# Antibody Fv variants against a Pseudomonadota protein

The target is the large polyvalent protein associated domain-containing protein from Pseudomonadota, possibly one domain of it.

Target sequence: MSSIGIIFRENRQLKELPEDWIPTPLGTRQKVCEIVGDIMRTVPSGRLALTVTVEGEDESLDPRTISVSGVWGDAEMMVIRALCLAFDGRFYDAETAEFIEL

Starting Fv, with heavy (HC) and light (LC) chains each numbered sequentially: VH: EVQLVQSGAEVKKPGESLKISCKGSGYTFTDFDVGWVRQMPGKGLEWMGDINLYKDYTTYSEKFKVQVTISADKSISTAYLQWSSLKASDTAMYYCARVYDDENGNIINFFGYWGQGTLVTVSS VL: DIVMTQTPLSLSVTPGQPASISCRSSQSQLSKIIAGFIHWYLQKPGQSPQLLIYKYSNRASGVPDRFSGSGSGTDFTLKISRVEAEDVGVYYCSQTLRNPATFGQGTKVEIK

The predicted pose of the binder on its target:
């Protein structure tokens, strides 16, 4: 299976989060999609092993997470880092069940 | 109609090589991952690994990583599971399955369509 | 590895009666995230597995509405409102959040 990662705002340690925890919004949907699109357009030629999606079951709500899936090589990590910086977010890697500090 | 058709049952001896196949039809083959699942006789399901045909990478369960090779030939819409040296403990049913994204394009990694299975029997 | 624990492992049901199968994930952190990666399969006798429920509560195409899935925290439930003869087989829950993808032990459903 492709590895799963989630980008969201959170300053606490994972063990401090309650079971019903929900991340804070990243911004308006229009603005979040625009920023993600701008970052993805700056990717050098060649193929990334990375898929980036703005989460939203309900498009009327502001998105709270950005999902990433694929393989975390150097080029992919540069994109993940850019996304985290743009949203003041942290990268949760489901494979390790930890934040990866960037 | 989406179909995954697997190669026929195999009877082998320990130490022999084997390559079984899974042919996809009714969809764009390279748009979806193909996964392999083992079911030992009378046992449950075990994920072995899959191949991403769009981005050309494979992932393996650590349990199976050195025991099998997953590959594909995109020109004939076929994925493969391969052993270089079979063991009696490889006796099992092997399924291929198409990995599916949700309706929003998120990768959820569920098995939406399954092949009919390939029974591999390895006995001395 | 994320362990998926099913209960019961075997279930004998009178036709027309309800059935309920539980599945618990060993992953307790960010349980709202793992719910999106919980799926249910049915393997009928002599057949390949088939998808019933994806993302813990969404029925796959062609699956009758007597099947439903729900979940809270690390606990997920598959319900059959009225068991029919065609529903016999082994039911598996599965998680696909973290490699290796894992399945529960299976629950064998039989008709009395």
């Amino acid at each position: 299976m492709s590895s799963i990662g989630i980008i969201f705002r959170e300053n606490r340690q994972l063990k401090e989060l309650p079971e019903d925890w929900i991340p804070t919004p990243l911004g308006t949907r229009q603005k979040v999609c625009e920023i993600v699109g701008d970052i993805m357009r700056t990717v050098p030629s060649g193929r990334l092993a990375l898929t980036v999606t703005v989460e939203g079951e309900d498009e009327s709500l502001d998105p709270r997470t950005i999902s990433v899936s694929g393989v975390w090589g150097d080029a992919e990590m540069m994109v993940i880092r850019a996304l985290c910086l743009a949203f003041d977010g942290r990268f949760y890697d489901a494979e390790t069940a930890e934040f990866i500090e960037l | 109609e989406v179909q995954l058709v697997q190669s026929g049952a195999e009877v082998k001896k320990p130490g022999e090589s084997l390559k079984i196949s899974c042919k996809g039809s009714g969809y764009t083959f390279t748009d979806f991952d193909v996964g392999w699942v083992r079911q030992m006789p009378g046992k449950g399901l075990e994920w072995m690994g899959d191949i991403n045909l769009y981005k050309d990478y494979t992932t393996y369960s650590e349990k199976f990583k050195v025991q099998v090779t997953i590959s594909a030939d995109k020109s004939i819409s076929t994925a493969y599971l391969q052993w270089s040296s079979l063991k009696a403990s490889d006796t099992a049913m092997y399924y291929c399955a198409r990995v599916y994204d949700d309706e929003n394009g998120n990768i959820i990694n569920f098995f939406g369509y399954w092949g009919q299975g390939t029974l591999v029997t390895v006995s001395s | 590895d994320i362990v998926m624990t099913q209960t019961p492992l075997s279930l004998s049901v009178t036709p027309g009666q309800p059935a309920s199968i539980s599945c618990r994930s060993s992953q307790s952190q960010l349980s709202k995230i793992i719910a999106g990666f919980i799926h249910w399969y049915l393997q009928k006798p002599g057949q390949s597995p088939q998808l019933l429920i994806y993302k813990y509560s969404n029925r796959a195409s062609g699956v009758p509405d007597r099947f439903s899935g729900s979940g809270s925290g690390t606990d997920f439930t598959l319900k059959i409102s009225r068991v029919e003869a065609e529903d016999v087989g082994v039911y598996y829950c599965s998680q696909t959040l973290r490699n290796p993808a894992t399945f529960g032990q299976g629950t064998k459903v039989e008709i009395k």

Every structure and binding effect described here is computed, not measured.

## The light-chain loops

Variant 1 makes the change LC I34F in CDR-L1, where Ile34 has no lasting target contact. On this prediction, I34F would make binding stronger, and it enters the incumbent, the best design so far. Phe34 has no lasting contact either. HC Tyr57 now rests on target Ser2, but the contacts do not clearly explain the gain.

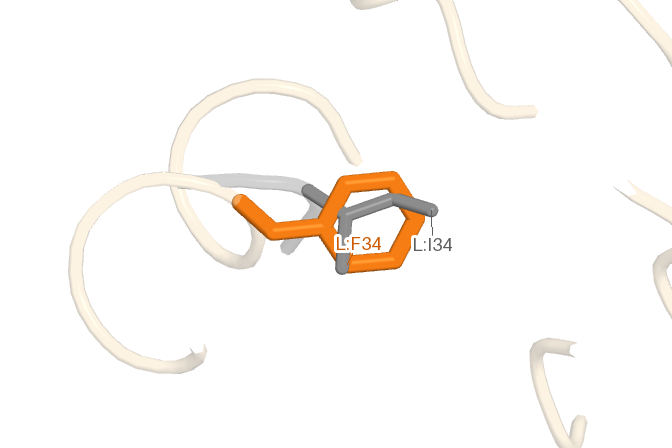
LC I34F, with no target residue near enough to draw; close-ups show old side chains gray, new ones orange and target residues blue. Only one of the repeated predictions is pictured each time, with dashes for its possible hydrogen bonds; only those that persist from model to model count as bonds in the text.

Variant 2 pairs LC Q29V with LC T96E. Gln29 hydrogen-bonds to target Tyr92, while Thr96 in CDR-L3 grazes target Met1 and Ile4. The computed call for the pair: binding is down. Val29 only brushes target Leu14, and Glu96 lies against Met1. The lost hydrogen bond is a plausible cause, though either change could contribute.

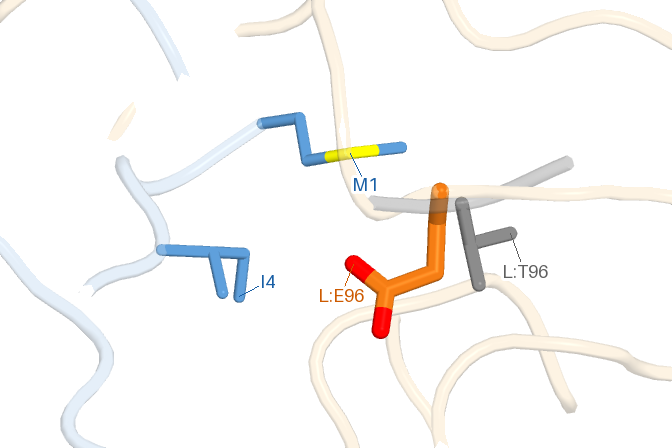
LC T96E beside target Met1 and Ile4.

Variant 3 takes LC Q29V alone, again replacing the partner of target Tyr92. Our model estimates that this diminishes binding. Val29 packs against target Leu14, while LC Ile33 loses target Trp21. Nonpolar contact apparently does not repay the loss of the glutamine's hydrogen bond.

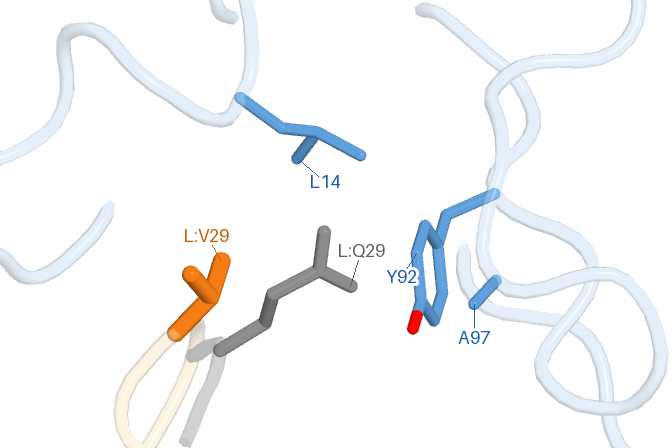
LC Q29V near target Leu14, Tyr92 and Ala97.

Variant 4, LC Q29W, exchanges the same glutamine for a large aromatic residue. Carrying Q29W, the binder is predicted to bind far worse than the incumbent. No reliable pose emerges, but the indole may be too bulky to stand in for the amide beside target Tyr92.

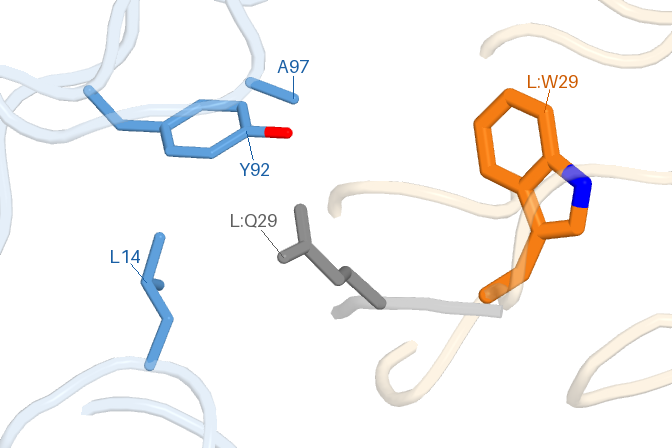
LC Q29W laid onto the incumbent's pose, with target Leu14, Tyr92 and Ala97.

## Around target Met1 and Tyr92

Variant 5 is LC N99V in CDR-L3. Asn99 touches target Met1 and hydrogen-bonds to its backbone. On this prediction, N99V would make binding much weaker. Val99 keeps no stable contact, probably because its side chain has no polar group to offer that backbone.

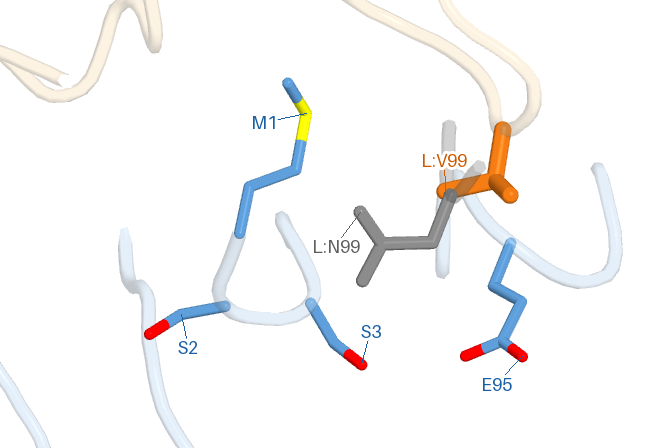
LC N99V with target Met1, Ser2, Ser3 and Glu95.

Variant 6 combines HC D50R, LC L30D and LC K55Y. Asp50 hydrogen-bonds to the target's Met1 backbone, Leu30 nestles among target Phe8, Leu14, Trp21 and Tyr92, and LC Lys55 skims target Glu57. The computed call: binding is sharply down. The complex cannot be placed with confidence. Reversing a charge beside Met1 and pushing a carboxylate into a hydrophobic patch are both plausible causes.

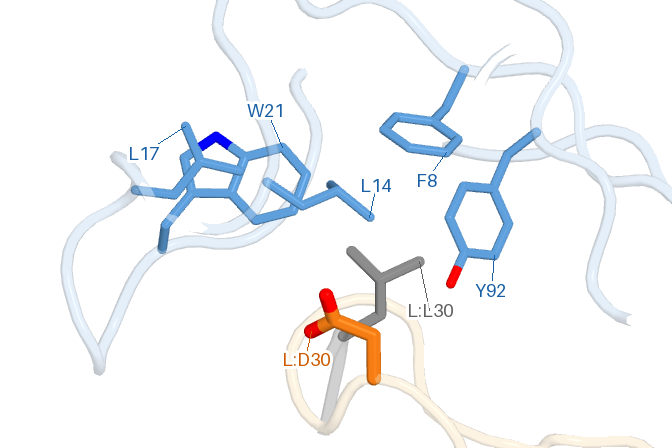
LC L30D among target Phe8, Leu14, Leu17, Trp21 and Tyr92.

Variant 7, LC Q29M, replaces the glutamine bonded to target Tyr92 with a side chain of similar length. Our model estimates that this greatly diminishes binding, and it gives no trustworthy pose. Taken with valine and tryptophan, methionine suggests that the position needs the polar amide, not just a suitable size.

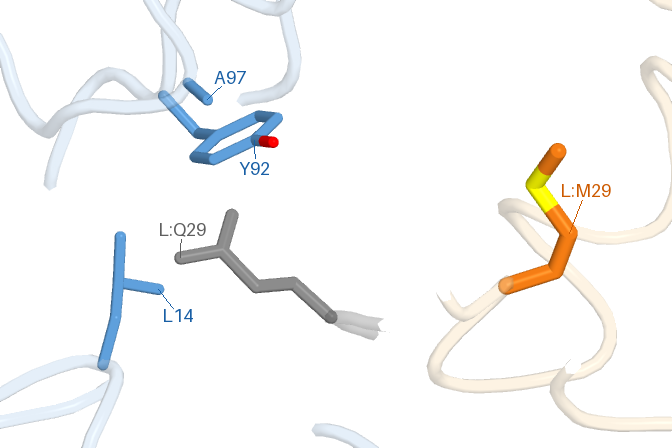
LC Q29M overlaid on the incumbent's pose, near target Leu14, Tyr92 and Ala97.

## CDR-H3 and the surrounding loops

Variant 8 is HC N109S. Asn109 lies against target Met1 and hydrogen-bonds to the backbone of target Ser2. Carrying N109S, the binder is expected to bind worse than the incumbent. Ser109 only grazes target Ile4, and HC Val99, HC Phe111 and LC Asn99 lose interactions with Met1. Serine is probably too short to reach the backbone.

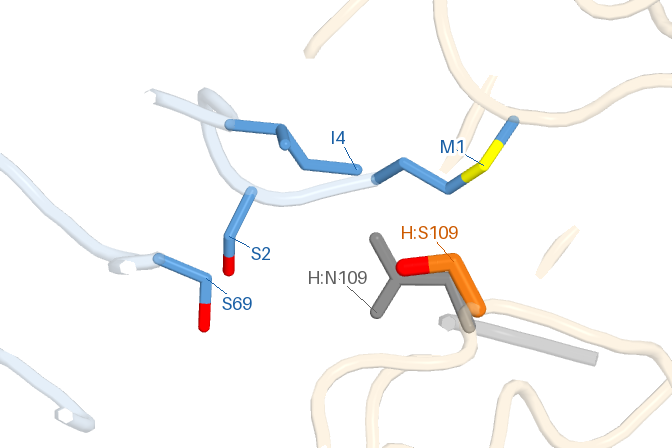
HC N109S with target Met1, Ser2, Ile4 and Ser69.

Variant 9 combines HC D56M, HC N106T and LC R98G. Asp56 has no regular partner, Asn106 bonds to the target's Gly56 backbone, and Arg98 lies along target Ala94 and Glu95, bonding to the Ala94 backbone. On this prediction, the set would make binding much weaker. Met56 stays unengaged and Thr106 keeps the bond, but Gly98 hardly reaches Ala94, and LC Asn99 lets go of target Met1. Glycine may loosen CDR-L3, though its effect is not isolated.

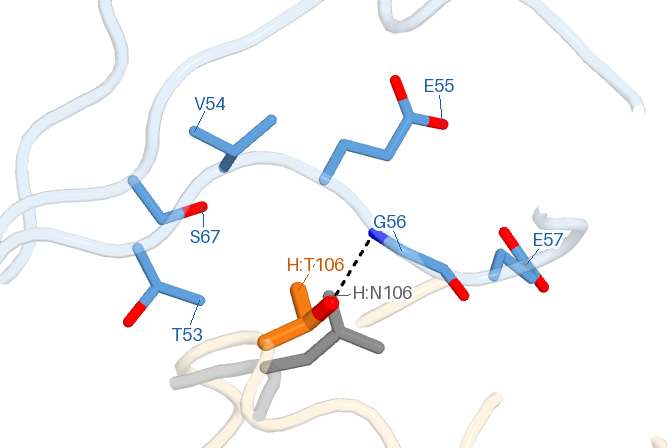
HC N106T near target Thr53, Glu55, Gly56 and Glu57.

Variant 10 brings HC Y54I, HC F110V and LC R98K. The Tyr54 backbone bonds to target Arg47, Phe110 has no persistent contact, and Arg98 holds target Ala94 and Glu95. The computed call: binding is up, and all three changes join the incumbent. Ile54 and Val110 show no persistent contact here, while Lys98 stays against Glu95. Elsewhere, HC Asn109, LC Ile33 and LC Phe34 gain packing with target Ser2, Thr65 and Ile6, respectively, as HC Tyr57 loses some. The gain may reflect this resettling, and no single change can be credited.

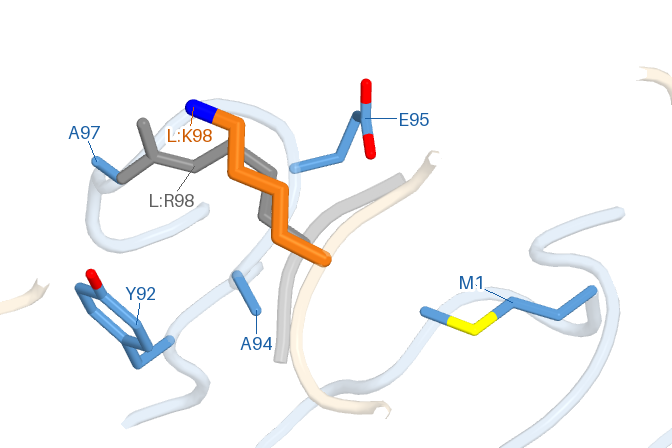
LC R98K with target Met1, Tyr92, Ala94 and Glu95.

Variant 11 pairs HC I108Y with HC N109F. Ile108 rests on target strand residues Thr51 and Ser69, and Asn109 touches target Met1 and Ser2, bonding to the latter's backbone. Our model estimates that the pair diminishes binding. Tyr108 disengages and Phe109 retains only Met1. As with serine at HC 109, the missing backbone bond is a likely contributor.

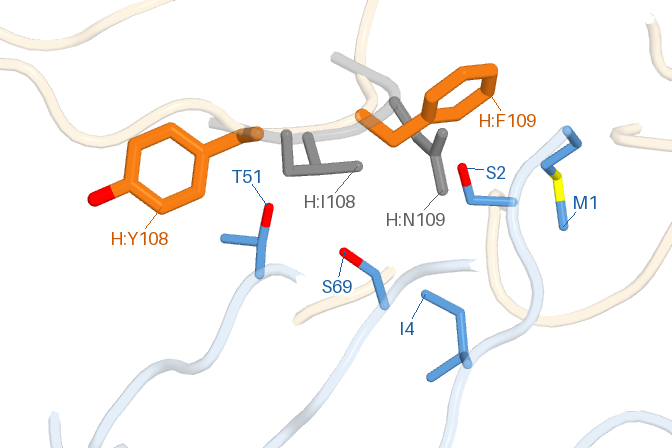
HC I108Y and N109F with target Met1, Ser2, Thr51 and Ser69.

## CDR-H2 and CDR-L3

Variant 12 combines HC K55L, LC N99A and LC A101Y. HC Lys55 leans on target Leu48 and Ala49, Asn99 bonds to the target's Met1 backbone, and Ala101 brushes Met1. Carrying these changes, the binder is predicted to bind far worse than the incumbent. There is no dependable pose to inspect, but losing the amide or crowding Met1 could be responsible.

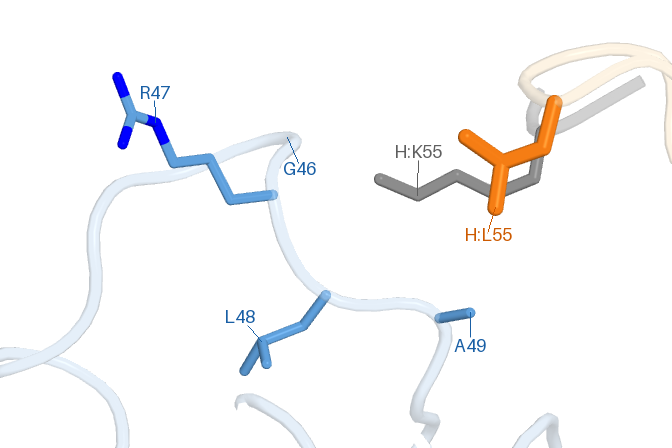
HC K55L laid onto the incumbent's pose, beside target Gly46, Arg47, Leu48 and Ala49.

Variant 13 alters CDR-L3 with LC T96Y, K98L and N99E. Thr96 and Asn99 engage target Met1, and Lys98 touches target Glu95. On this prediction, the set would make binding much weaker. The pose shifts: Tyr96 scarcely meets Met1, Leu98 rests on target Ala94, and Glu99 finds no steady partner. HC Trp47 also loses Met1, suggesting that the pocket around it is disturbed.

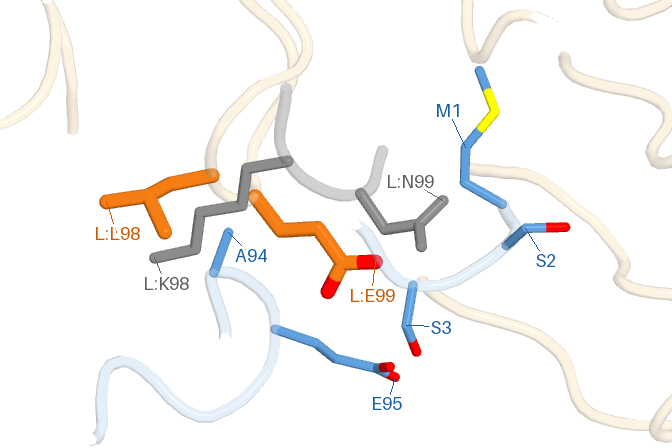
LC K98L and N99E with target Met1, Ser2, Ala94 and Glu95.

Variant 14 makes HC T59N, HC I108L and LC L30I. Thr59 touches target Met1, Ile108 covers target Thr51 and Ser69, and Leu30 meets target Leu14, Trp21 and Tyr92. The computed call: binding is down. Asn59 gains a bond to the Met1 backbone, but Leu108 loses its contacts and Ile30 misses Tyr92. Side-chain branching may matter at these nonpolar sites, although the changes are not separated.

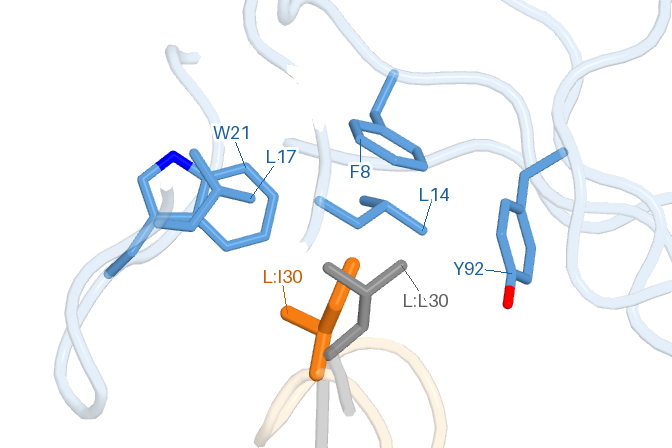
LC L30I among target Phe8, Leu14, Trp21 and Tyr92.

## Around target Glu55 and Glu57

Variant 15 pairs LC G36S with LC Y56F. Gly36 in CDR-L1 has no consistent contact, and Tyr56 in CDR-L2 lies against target Glu57. Our model estimates that the pair boosts binding, so both enter the incumbent. Ser36 hydrogen-bonds to target Glu55, while Phe56 preserves the packing. A hydroxyl suits that carboxylate and may explain the gain, but neither change is tested alone.

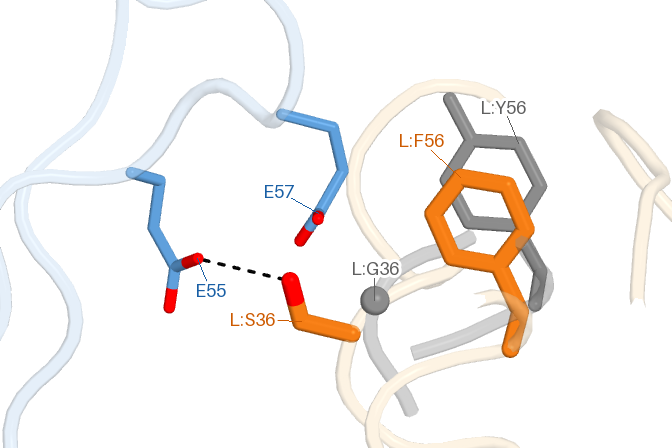
LC G36S and Y56F beside target Glu55 and Glu57.

Variant 16 combines LC S36K, S57H and N99R. Ser36 bonds to target Glu55, Ser57 grazes target Glu57, and Asn99 bonds to target Glu95 and the Met1 backbone. Carrying these changes, the binder is expected to bind worse than the incumbent. Lys36 only skims Glu57, and His57 has no stable contact. Arg99 touches Met1, bonds to target Ser3 and forms a salt bridge with Glu95. These additions apparently fail to offset losses that include the bonds to Glu55 and the Met1 backbone.

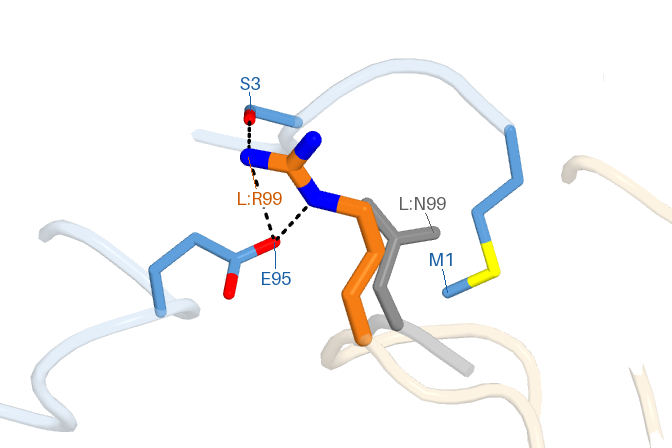
LC N99R with target Met1, Ser3 and Glu95.

Variant 17 makes LC K32E, K55N and F56N. Lys32 rests on target Ile22, LC Lys55 forms a salt bridge with target Glu55, and Phe56 covers target Glu57. On this prediction, the set would make binding much weaker. Glu32 keeps Ile22 and meets target Asp20, Asn55 disengages, Asn56 hardly reaches Glu57, and LC Ser36 loses Glu55. Removing positive charge and adding negative charge probably suits this acidic surface poorly.

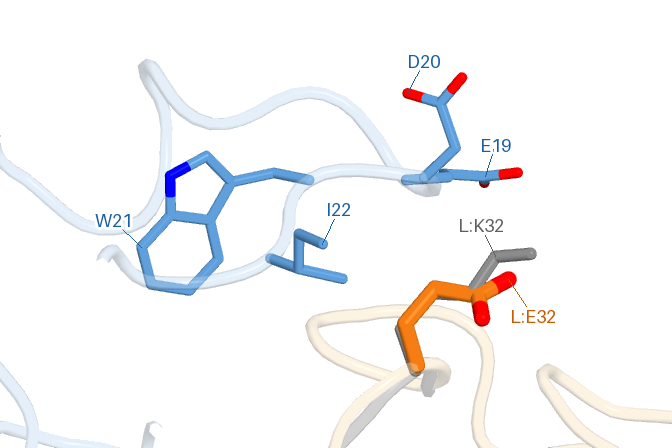
LC K32E near target Glu19, Asp20, Trp21 and Ile22.

## The whole interface

Variant 15 ranks best overall and is predicted to bind far better than the start. It carries HC Y54I and F110V with LC I34F, G36S, Y56F and R98K.

Final sequence: VH: EVQLVQSGAEVKKPGESLKISCKGSGYTFTDFDVGWVRQMPGKGLEWMGDINLIKDYTTYSEKFKVQVTISADKSISTAYLQWSSLKASDTAMYYCARVYDDENGNIINVFGYWGQGTLVTVSS VL: DIVMTQTPLSLSVTPGQPASISCRSSQSQLSKIFASFIHWYLQKPGQSPQLLIYKFSNRASGVPDRFSGSGSGTDFTLKISRVEAEDVGVYYCSQTLKNPATFGQGTKVEIK

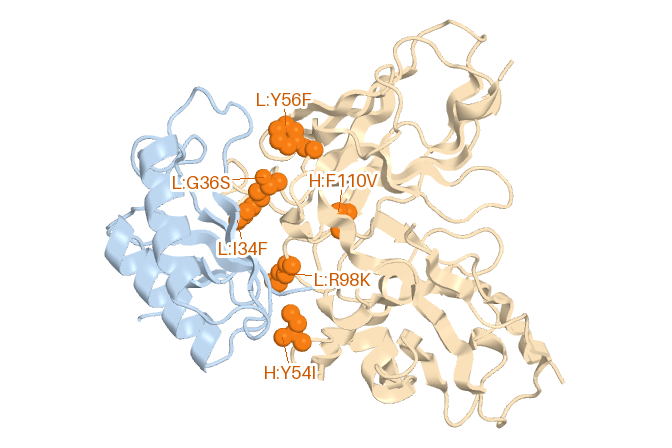
The final complex, with the target pale blue, the binder pale orange and side chains that differ from the start as orange spheres.

The predictions favor enclosing the target's N-terminal residues. HC Trp47, HC Phe111 and LC Thr96 pack around target Met1, while the compact polar side chains of HC Asp50, HC Asn109 and LC Asn99 bond to the backbone of target Met1 and Ser2. Single changes support keeping both asparagines, as well as glutamine at LC 29.

They also favor nonpolar side chains at LC 30, 33, 34 and 37 over the target patch that includes Ile6, Leu14, Trp21 and Tyr92. Target Glu55 is matched by a hydroxyl at LC 36 and lysine at LC 55, target Glu57 by an aromatic ring at LC 56, and target Glu95 by a long basic side chain at LC 98. These preferences rest mostly on modelled contacts and grouped changes, so they are less certain.

The predictions disfavor replacing the amides at LC 29, LC 99 and HC 109. More tentatively, they disfavor bulky additions around target Met1, charge in the hydrophobic patch, and removing basic residues that face the target's acidic loops.